# Changing an antibody against an IraD/Gp25-like domain-containing protein

The target is an IraD/Gp25-like domain-containing protein; the sequence shown may be one domain of it.

Target sequence: MMGVNAENGKSLSGRAHLRQSIRDILTTPLGSRVLRRDYGSRLPRLVDAPLNHETQIEFYAATAEALAKWEPRFRLEKVQVDRSGSGRIVLELTGVYLPDGKPIHMDGILG

The binder is an antibody Fv, with a heavy chain (HC) and a light chain (LC), each numbered sequentially along the chain shown.

Starting sequences: VH: DVQLQESGPSLVKPSQTLSLTCSVTGDSIDRGYWSWIRKFPGNRLEYMGYVLDDDVTYYNPSLKSRISITRDTSKNQYYLDLNSVTTEDTATYYCANENLFYWGQGTLVTVSA VL: DIVLTQSPATLSVTPGNSVSLSCRASQSVNFLFHWYQQKSHESPRLLIKYIALRASGIPSRFSGSGSGTDFTLSINSVETEDFGMYFCQQGPRLPLTFGGGTKLEIK

Folding the sequences together gives this model.
Amino acid sequence: MMGVNAENGKSLSGRAHLRQSIRDILTTPLGSRVLRRDYGSRLPRLVDAPLNHETQIEFYAATAEALAKWEPRFRLEKVQVDRSGSGRIVLELTGVYLPDGKPIHMDGILG
Amino acid sequence: DVQLQESGPSLVKPSQTLSLTCSVTGDSIDRGYWSWIRKFPGNRLEYMGYVLDDDVTYYNPSLKSRISITRDTSKNQYYLDLNSVTTEDTATYYCANENLFYWGQGTLVTVSA
Amino acid sequence: DIVLTQSPATLSVTPGNSVSLSCRASQSVNFLFHWYQQKSHESPRLLIKYIALRASGIPSRFSGSGSGTDFTLSINSVETEDFGMYFCQQGPRLPLTFGGGTKLEIK
């Protein structure tokens, strides 16, 4: 059960908060927050781009740069990007939560 | 843009502590992690570690317990202390931001009797 | 630690010719892979981020490619200002690691 870890209850709370933070950053369009116009990512504006080798690099860079800026406690190791049959962006992230050094995997993030 | 600048002594005697300061302008160090890297003679680069929010740190295992990285957010500075230095710690020391896209100018520290 | 092995150690080239520099990782680094240039008495300068994206202000004669463990920096029509050291760097795996460098020098 991923949500319960008796070894470090604070770590579980921190990782649940981290997952929410990551989803919020990646799905928030740049310029959409009145008080933090630079908060978010370029990913929502890329949703209509064709998915090919060149655009995959752009998705990867948009993901990495947004998280480095807004959630530096997460060290991104891998991104997999795909487009579902409905045309939605599907991201799969793997990385490390730096305060505890433990791996985190996230999927189903949509732009 | 972010600018980083190292300062500290250029000569340190063996067994002493090497202490350096990184002064940051153009960004606040109170968020994110802030790194130290060194370049040995012969062009080998070694990532030394970082300090993060709430003073969480990472240290390269190669430096074991000799390294300490701290910060003072009121001065927008962070610091490197490397204890018990030997001549093998002679290197150019750099500070850098979290993704290593911005580096300081570097400061050469020579460890010599 | 992820070991990055750069080859060749030294490349001698006549300005105007094109070169490729190689970097091989001991394990996959996905897209979190960057190239730096360092000239004498300067700090490292970011050239290529995320395998293939030129950093701001980098001339189009620089390009990057590769995947997984094998990466290449290409310089079309080398100019005299391009001589210096080139380092590759792997992204988020701690400790962050660098290649041993390739020295690009005039032939």

The structures here are computer models, and every judgment about binding is read from those models, not from an experiment.

## LC Lys49 to Tyr with LC Pro92 to Trp

As far as binding the target goes, this pair of changes is predicted to be strongly detrimental, so the starting design remains the working design. There, framework Lys49 forms a salt bridge with the target's Glu65, while Pro92, in CDR-L3, hydrogen bonds through its backbone to the target's Arg75 and packs against Glu77. The variant has no reliable modelled placement, so its contacts cannot explain the drop. Tyr49 would lack the positive charge that pairs with Glu65, but the two changes cannot be judged separately.

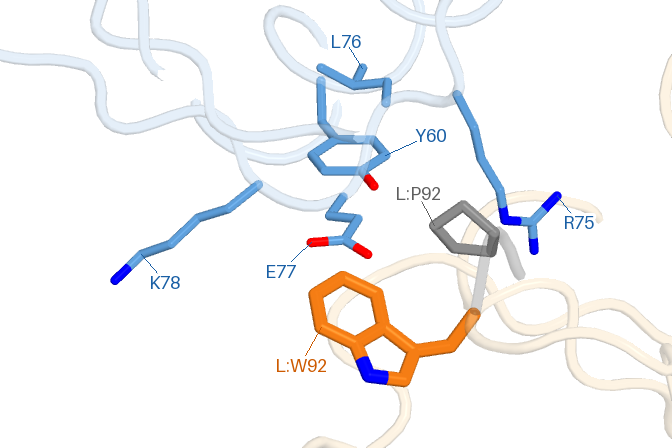
Close-up of LC Pro92 to Trp, with the old side chain in gray, the new one in orange and target residues Tyr60, Arg75, Leu76, Glu77 and Lys78 in blue. Each close-up shows one of several predicted models, with close polar atoms joined by dashes; the text goes by what most predictions agree on, which may be fewer bonds.

## LC Pro92 to Ser

Predicted binding after Pro92 to Ser is about the same, and the working design stays as it is. Pro92's backbone hydrogen bond to the target's Arg75 and its packing on Glu77 give way to a hydrogen bond from the Ser92 side chain to the backbone of Glu77. HC Leu52 also gains packing on the target's Pro72. One plausible reading is that the small, polar serine replaces roughly what it gives up.

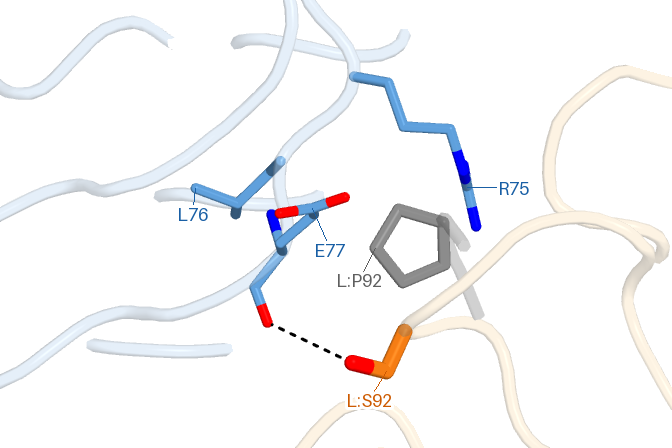
Close-up of LC Pro92 to Ser, with target residues Arg75, Leu76 and Glu77.

## LC Leu53 to His

Carrying Leu53 to His, the binder is predicted to form a much weaker interaction with the target than the working design does, so Leu53 stays. This CDR-L2 leucine packs on the target's Ile57; His53 instead hydrogen bonds to the neighboring Glu58. HC Asp53 gains a salt bridge with the target's Arg73, but LC Pro92 loses its backbone hydrogen bond to Arg75. Probably the more polar histidine is a poor substitute for a greasy side chain beside an isoleucine.

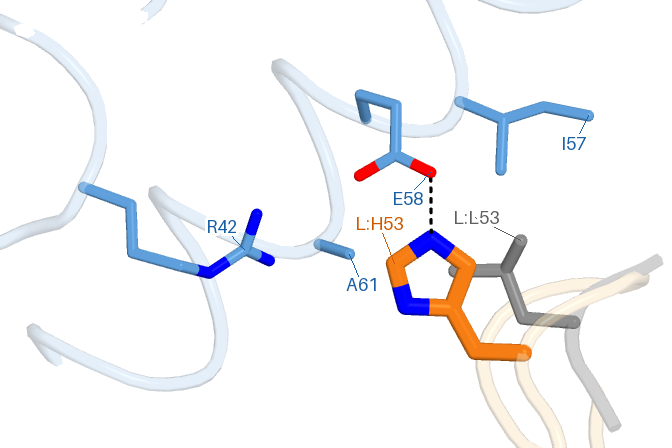
Close-up of LC Leu53 to His, with target residues Arg42, Ile57, Glu58 and Ala61.

## HC Phe101 to Thr

So, the Phe101 to Thr variant versus the working design: the two are predicted to bind about equally well, and the working design is kept. Phe101, in CDR-H3, only grazes the target's Glu65, and Thr101 makes no lasting contact at all. With so little contact to lose, the flat result is unsurprising.

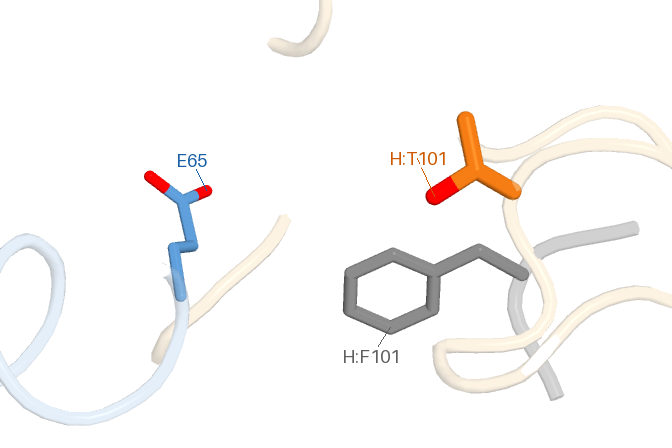
Close-up of HC Phe101 to Thr, with target residue Glu65.

## HC Asn99 to Gln with LC Leu96 to Asp

The variant with both changes is predicted to gain affinity for the target, and it becomes the working design. Neither original residue holds a steady contact. Afterwards, Gln99 in CDR-H3 packs on the target's Ala68, and Asp96 in CDR-L3 forms a salt bridge with Arg75. The new pairing of opposite charges is a likely contributor, but the changes arrive together, so their shares remain unknown.

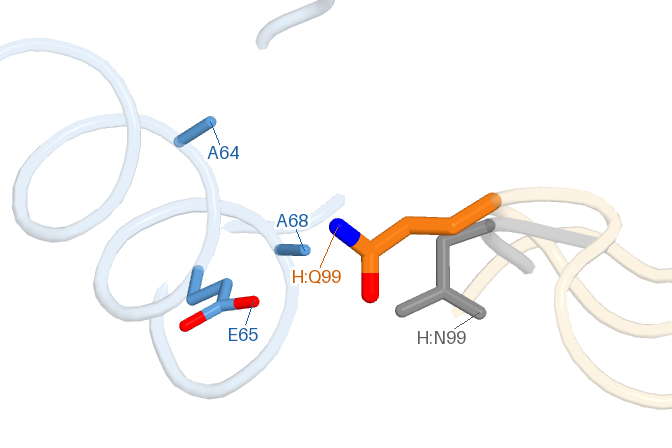
Close-up of HC Asn99 to Gln, with target residues Ala64, Glu65 and Ala68.

## LC Tyr50 to Val

As far as binding the target goes, Tyr50 to Val is predicted to be detrimental, and Tyr50 is retained. This CDR-L2 tyrosine packs across the target's Ala61, Ala64 and Glu65, whereas Val50 reaches only Ala61. The smaller side chain probably covers too little of this helical surface.

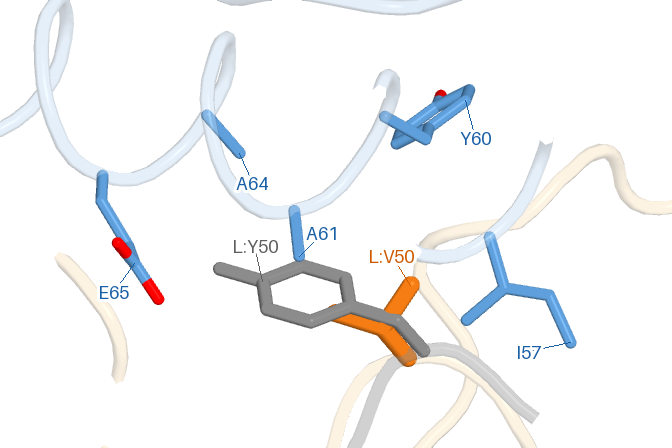
Close-up of LC Tyr50 to Val, with target residues Ile57, Tyr60, Ala61, Ala64 and Glu65.

## LC Gly91 to Ala

Predicted binding after Gly91 to Ala is about the same, so the working design does not change. Gly91, in CDR-L3, scarcely meets the target's Arg75, while Ala91 hydrogen bonds to it through its backbone. Elsewhere, HC Arg31 gains a hydrogen bond to the backbone of Trp70, and HC Leu100 takes over packing on Ala68 from HC Glu98 and Gln99, also reaching Lys69. Against that, LC Asn30 loses its hydrogen bond to the backbone of Val79. The gains and losses may roughly cancel.

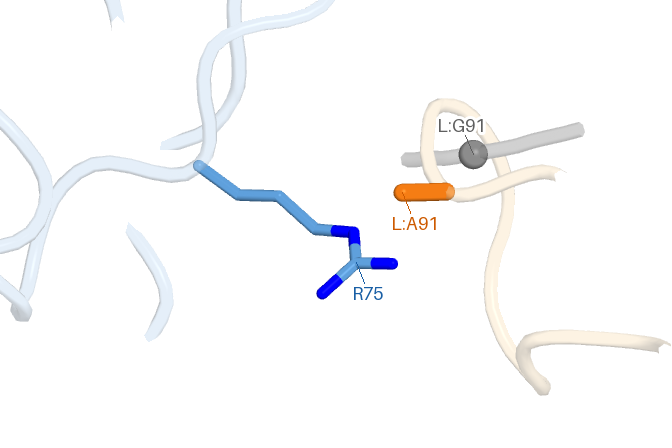
Close-up of LC Gly91 to Ala, with target residue Arg75.

## LC Leu94 to Met

Carrying Leu94 to Met, the binder is predicted to interact with the target about as strongly as the working design, which stays in place. Both side chains, in CDR-L3, pack on the target's Arg75, although HC Asp53 loses its contact with Arg73. Leucine and methionine are similar in size and both nonpolar, which plausibly makes them interchangeable here.

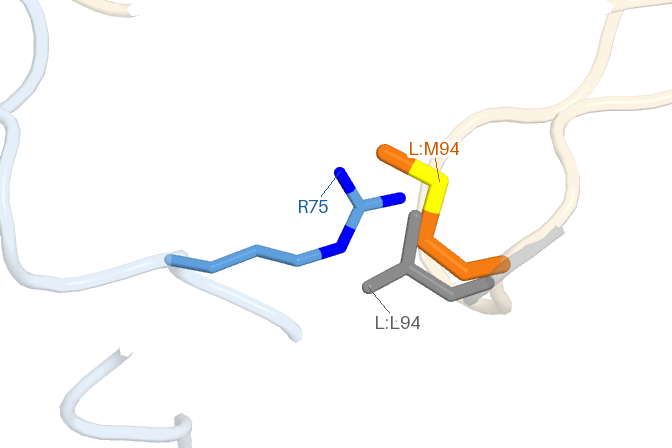
Close-up of LC Leu94 to Met, with target residue Arg75.

## LC Gly91 to Ala with LC Pro92 to Arg

So, the variant with both changes versus the working design: the variant is predicted to bind tighter, and it becomes the new working design. Ala91 again hydrogen bonds through its backbone to the target's Arg75. Arg92 keeps Pro92's backbone hydrogen bond to Arg75 and its packing on Glu77, and its side chain adds a hydrogen bond to Glu77's backbone. LC Arg93 also gains a salt bridge with Glu77, while Asn30 loses its bond to Val79. Since Ala91 alone is predicted to be neutral, Arg92 probably matters most, perhaps with Ala91's help.

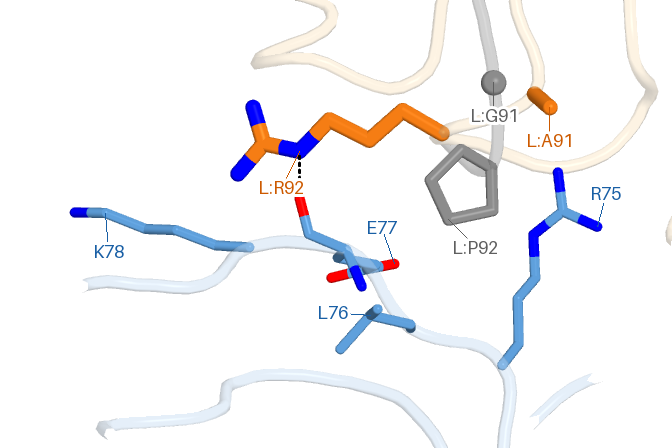
Close-up of LC Pro92 to Arg and Gly91 to Ala, with target residues Arg75, Leu76, Glu77 and Lys78.

## LC Ile51 to Val

The Ile51 to Val variant is predicted to gain affinity for the target, and the change is carried forward. Ile51, in CDR-L2, hardly meets the target's Ile57, but Val51 packs on it. Nearby, the Asn30 side chain now hydrogen bonds to the backbone of Glu77 and packs on Tyr60 instead of Lys78, while Phe31 gains His53 but leaves Ala64 and Val79. The slightly smaller valine may simply fit better, though the shifts around it make the cause uncertain.

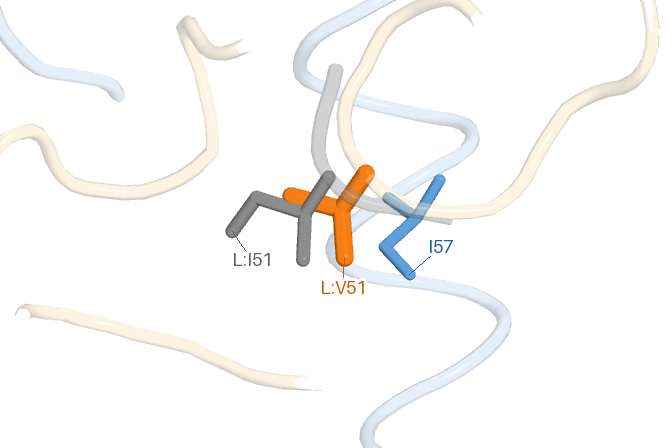
Close-up of LC Ile51 to Val, with target residue Ile57.

## LC Tyr50 to Arg with LC Leu94 to Asp

As far as binding the target goes, this pair is predicted to be strongly detrimental, and the working design is kept. It has Tyr50 on the target's Ala61, Ala64 and Glu65, and Leu94 on Arg75. The variant cannot be placed reliably, so there are no new contacts to interpret. Both changes put charge where an uncharged side chain packs, but neither can be blamed alone.

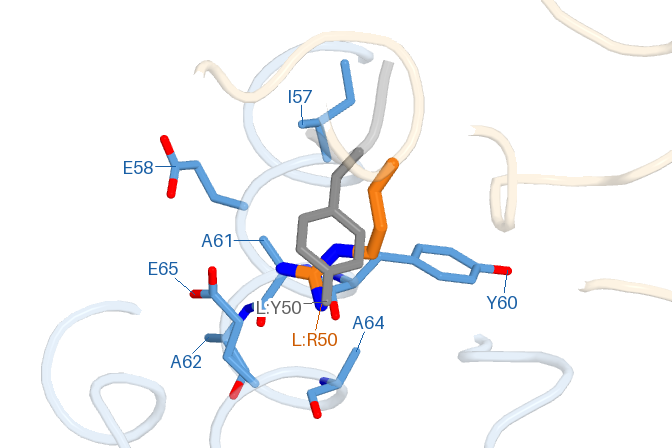
Close-up of LC Tyr50 to Arg, the variant laid onto the earlier design's pose, with target residues Ile57, Glu58, Tyr60, Ala61, Ala62, Ala64 and Glu65.

## HC Tyr50 to Lys with LC Asn30 to Tyr

Predicted binding after these two changes is weaker, and neither is carried forward. HC Tyr50, in CDR-H2, packs on the target's Leu98; Lys50 loses that and sits near Arg75, a likely repulsion between positive charges. LC Asn30, in CDR-L1, gives up its hydrogen bond to Glu77's backbone, and Tyr30 packs on Lys78 instead. HC Leu100 also leaves Ala68 and Lys69. The separate effects are unresolved.

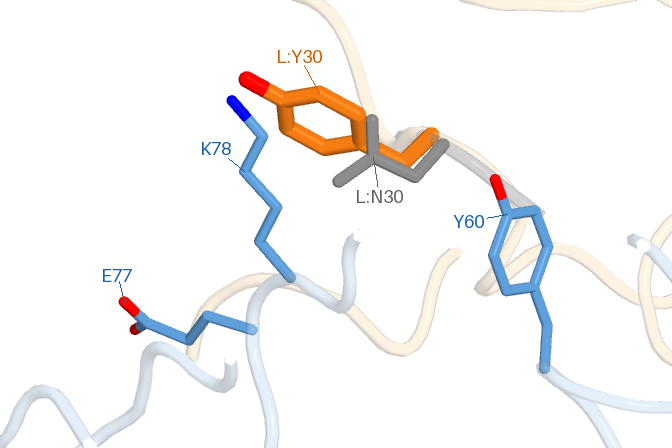
Close-up of LC Asn30 to Tyr, with target residues Tyr60, Glu77 and Lys78.

## LC Arg92 to Met

Carrying Arg92 to Met, the binder is predicted to form a weaker interaction with the target than the working design does, so Arg92 stays. Met92 keeps the backbone hydrogen bond to the target's Arg75 and the packing on Glu77, but not the side-chain hydrogen bond to Glu77's backbone. Methionine's lack of charge and weak polarity probably suit this spot less well, though LC Asn30 and Phe31 also shift their contacts.

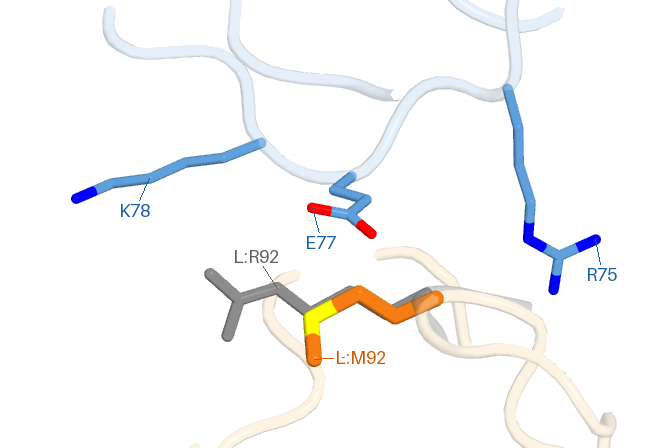
Close-up of LC Arg92 to Met, with target residues Arg75, Glu77 and Lys78.

## LC Tyr50 to Ser with LC Leu53 to Phe

So, the variant with both changes versus the working design: the variant is predicted to bind much more weakly, and the working design is unchanged. The binder now sits differently on the target. Tyr50's packing on Ala61, Ala64 and Glu65 and Leu53's on Ile57 and Glu58 are replaced by a Ser50 hydrogen bond to Glu92 and Phe53 packing on His105. Losing tyrosine's bulk may loosen the original placement, but the pair cannot be untangled.

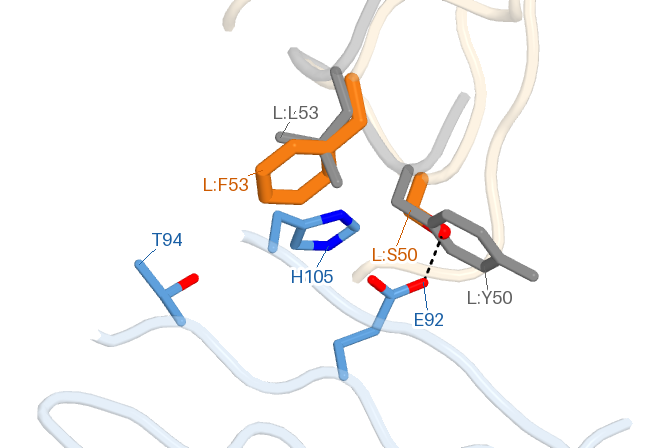
Close-up of LC Tyr50 to Ser and Leu53 to Phe, the old binder laid onto the new pose, with target residues Glu92, Thr94 and His105.

## LC Ala91 to Gly with LC Asp96 to Leu

The variant with both changes is predicted to lose a great deal of affinity for the target, so Ala91 and Asp96 remain. Gly91 keeps the backbone hydrogen bond to the target's Arg75, but Leu96 hardly meets that arginine, where Asp96 forms a salt bridge. HC Tyr50 also loses its packing on Leu98. The lost charge pairing is the likelier cause, though the changes are not tested apart here.

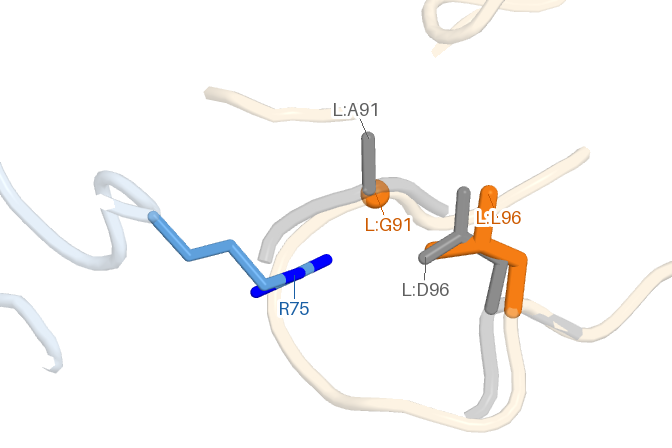
Close-up of LC Ala91 to Gly and Asp96 to Leu, with target residue Arg75.

## The final design

The best design overall is the one that entered this last comparison. It carries HC Asn99 to Gln and LC Ile51 to Val, Gly91 to Ala, Pro92 to Arg and Leu96 to Asp, and is predicted to bind far better than the start.

Final sequences: VH: DVQLQESGPSLVKPSQTLSLTCSVTGDSIDRGYWSWIRKFPGNRLEYMGYVLDDDVTYYNPSLKSRISITRDTSKNQYYLDLNSVTTEDTATYYCANEQLFYWGQGTLVTVSA VL: DIVLTQSPATLSVTPGNSVSLSCRASQSVNFLFHWYQQKSHESPRLLIKYVALRASGIPSRFSGSGSGTDFTLSINSVETEDFGMYFCQQARRLPDTFGGGTKLEIK

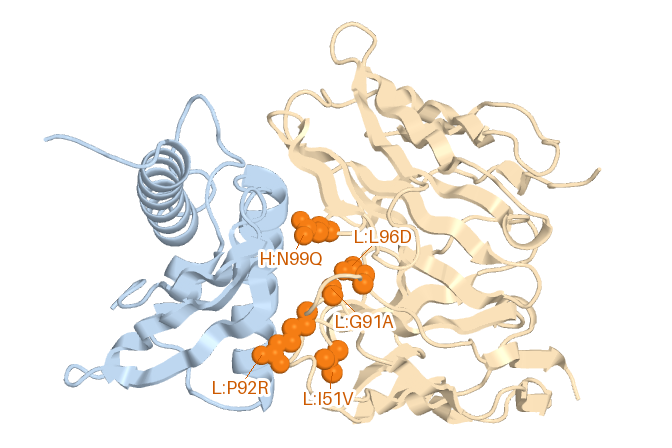
The whole final complex, with the target in pale blue, the binder in pale orange and the side chains that differ from the start as orange spheres.

## What this target wants from a binder

The predictions favor a light chain that does most of the work. Against the helix, they favor a broad aromatic at LC 50, over Ala61, Ala64 and Glu65: valine is weaker, and arginine and serine fare badly in pairs. At LC 53 they favor leucine beside Ile57; histidine is much worse, and phenylalanine fails alongside Ser50. Valine suits LC 51.

Along the strand, charge should complement the target. Near Arg75, the predictions favor an acid at LC 96, though both tests there involve a second change. Near Glu77, they favor arginine at LC 92 over methionine, with proline and serine about equal in the earlier background. LC 94 accepts leucine or methionine; aspartate there appears only in a failed pair. LC Lys49 pairs with Glu65, and its one replacement, also in a pair, does badly.

On the heavy chain, Tyr50 packs on Leu98, and a lysine there, close to Arg75, looks unwise, though that too rests on a paired change. HC 101 appears tolerant. Above all, the predictions advise against trimming the side chains that cover the helix, or placing positive charge beside Arg75 without a compensating contact.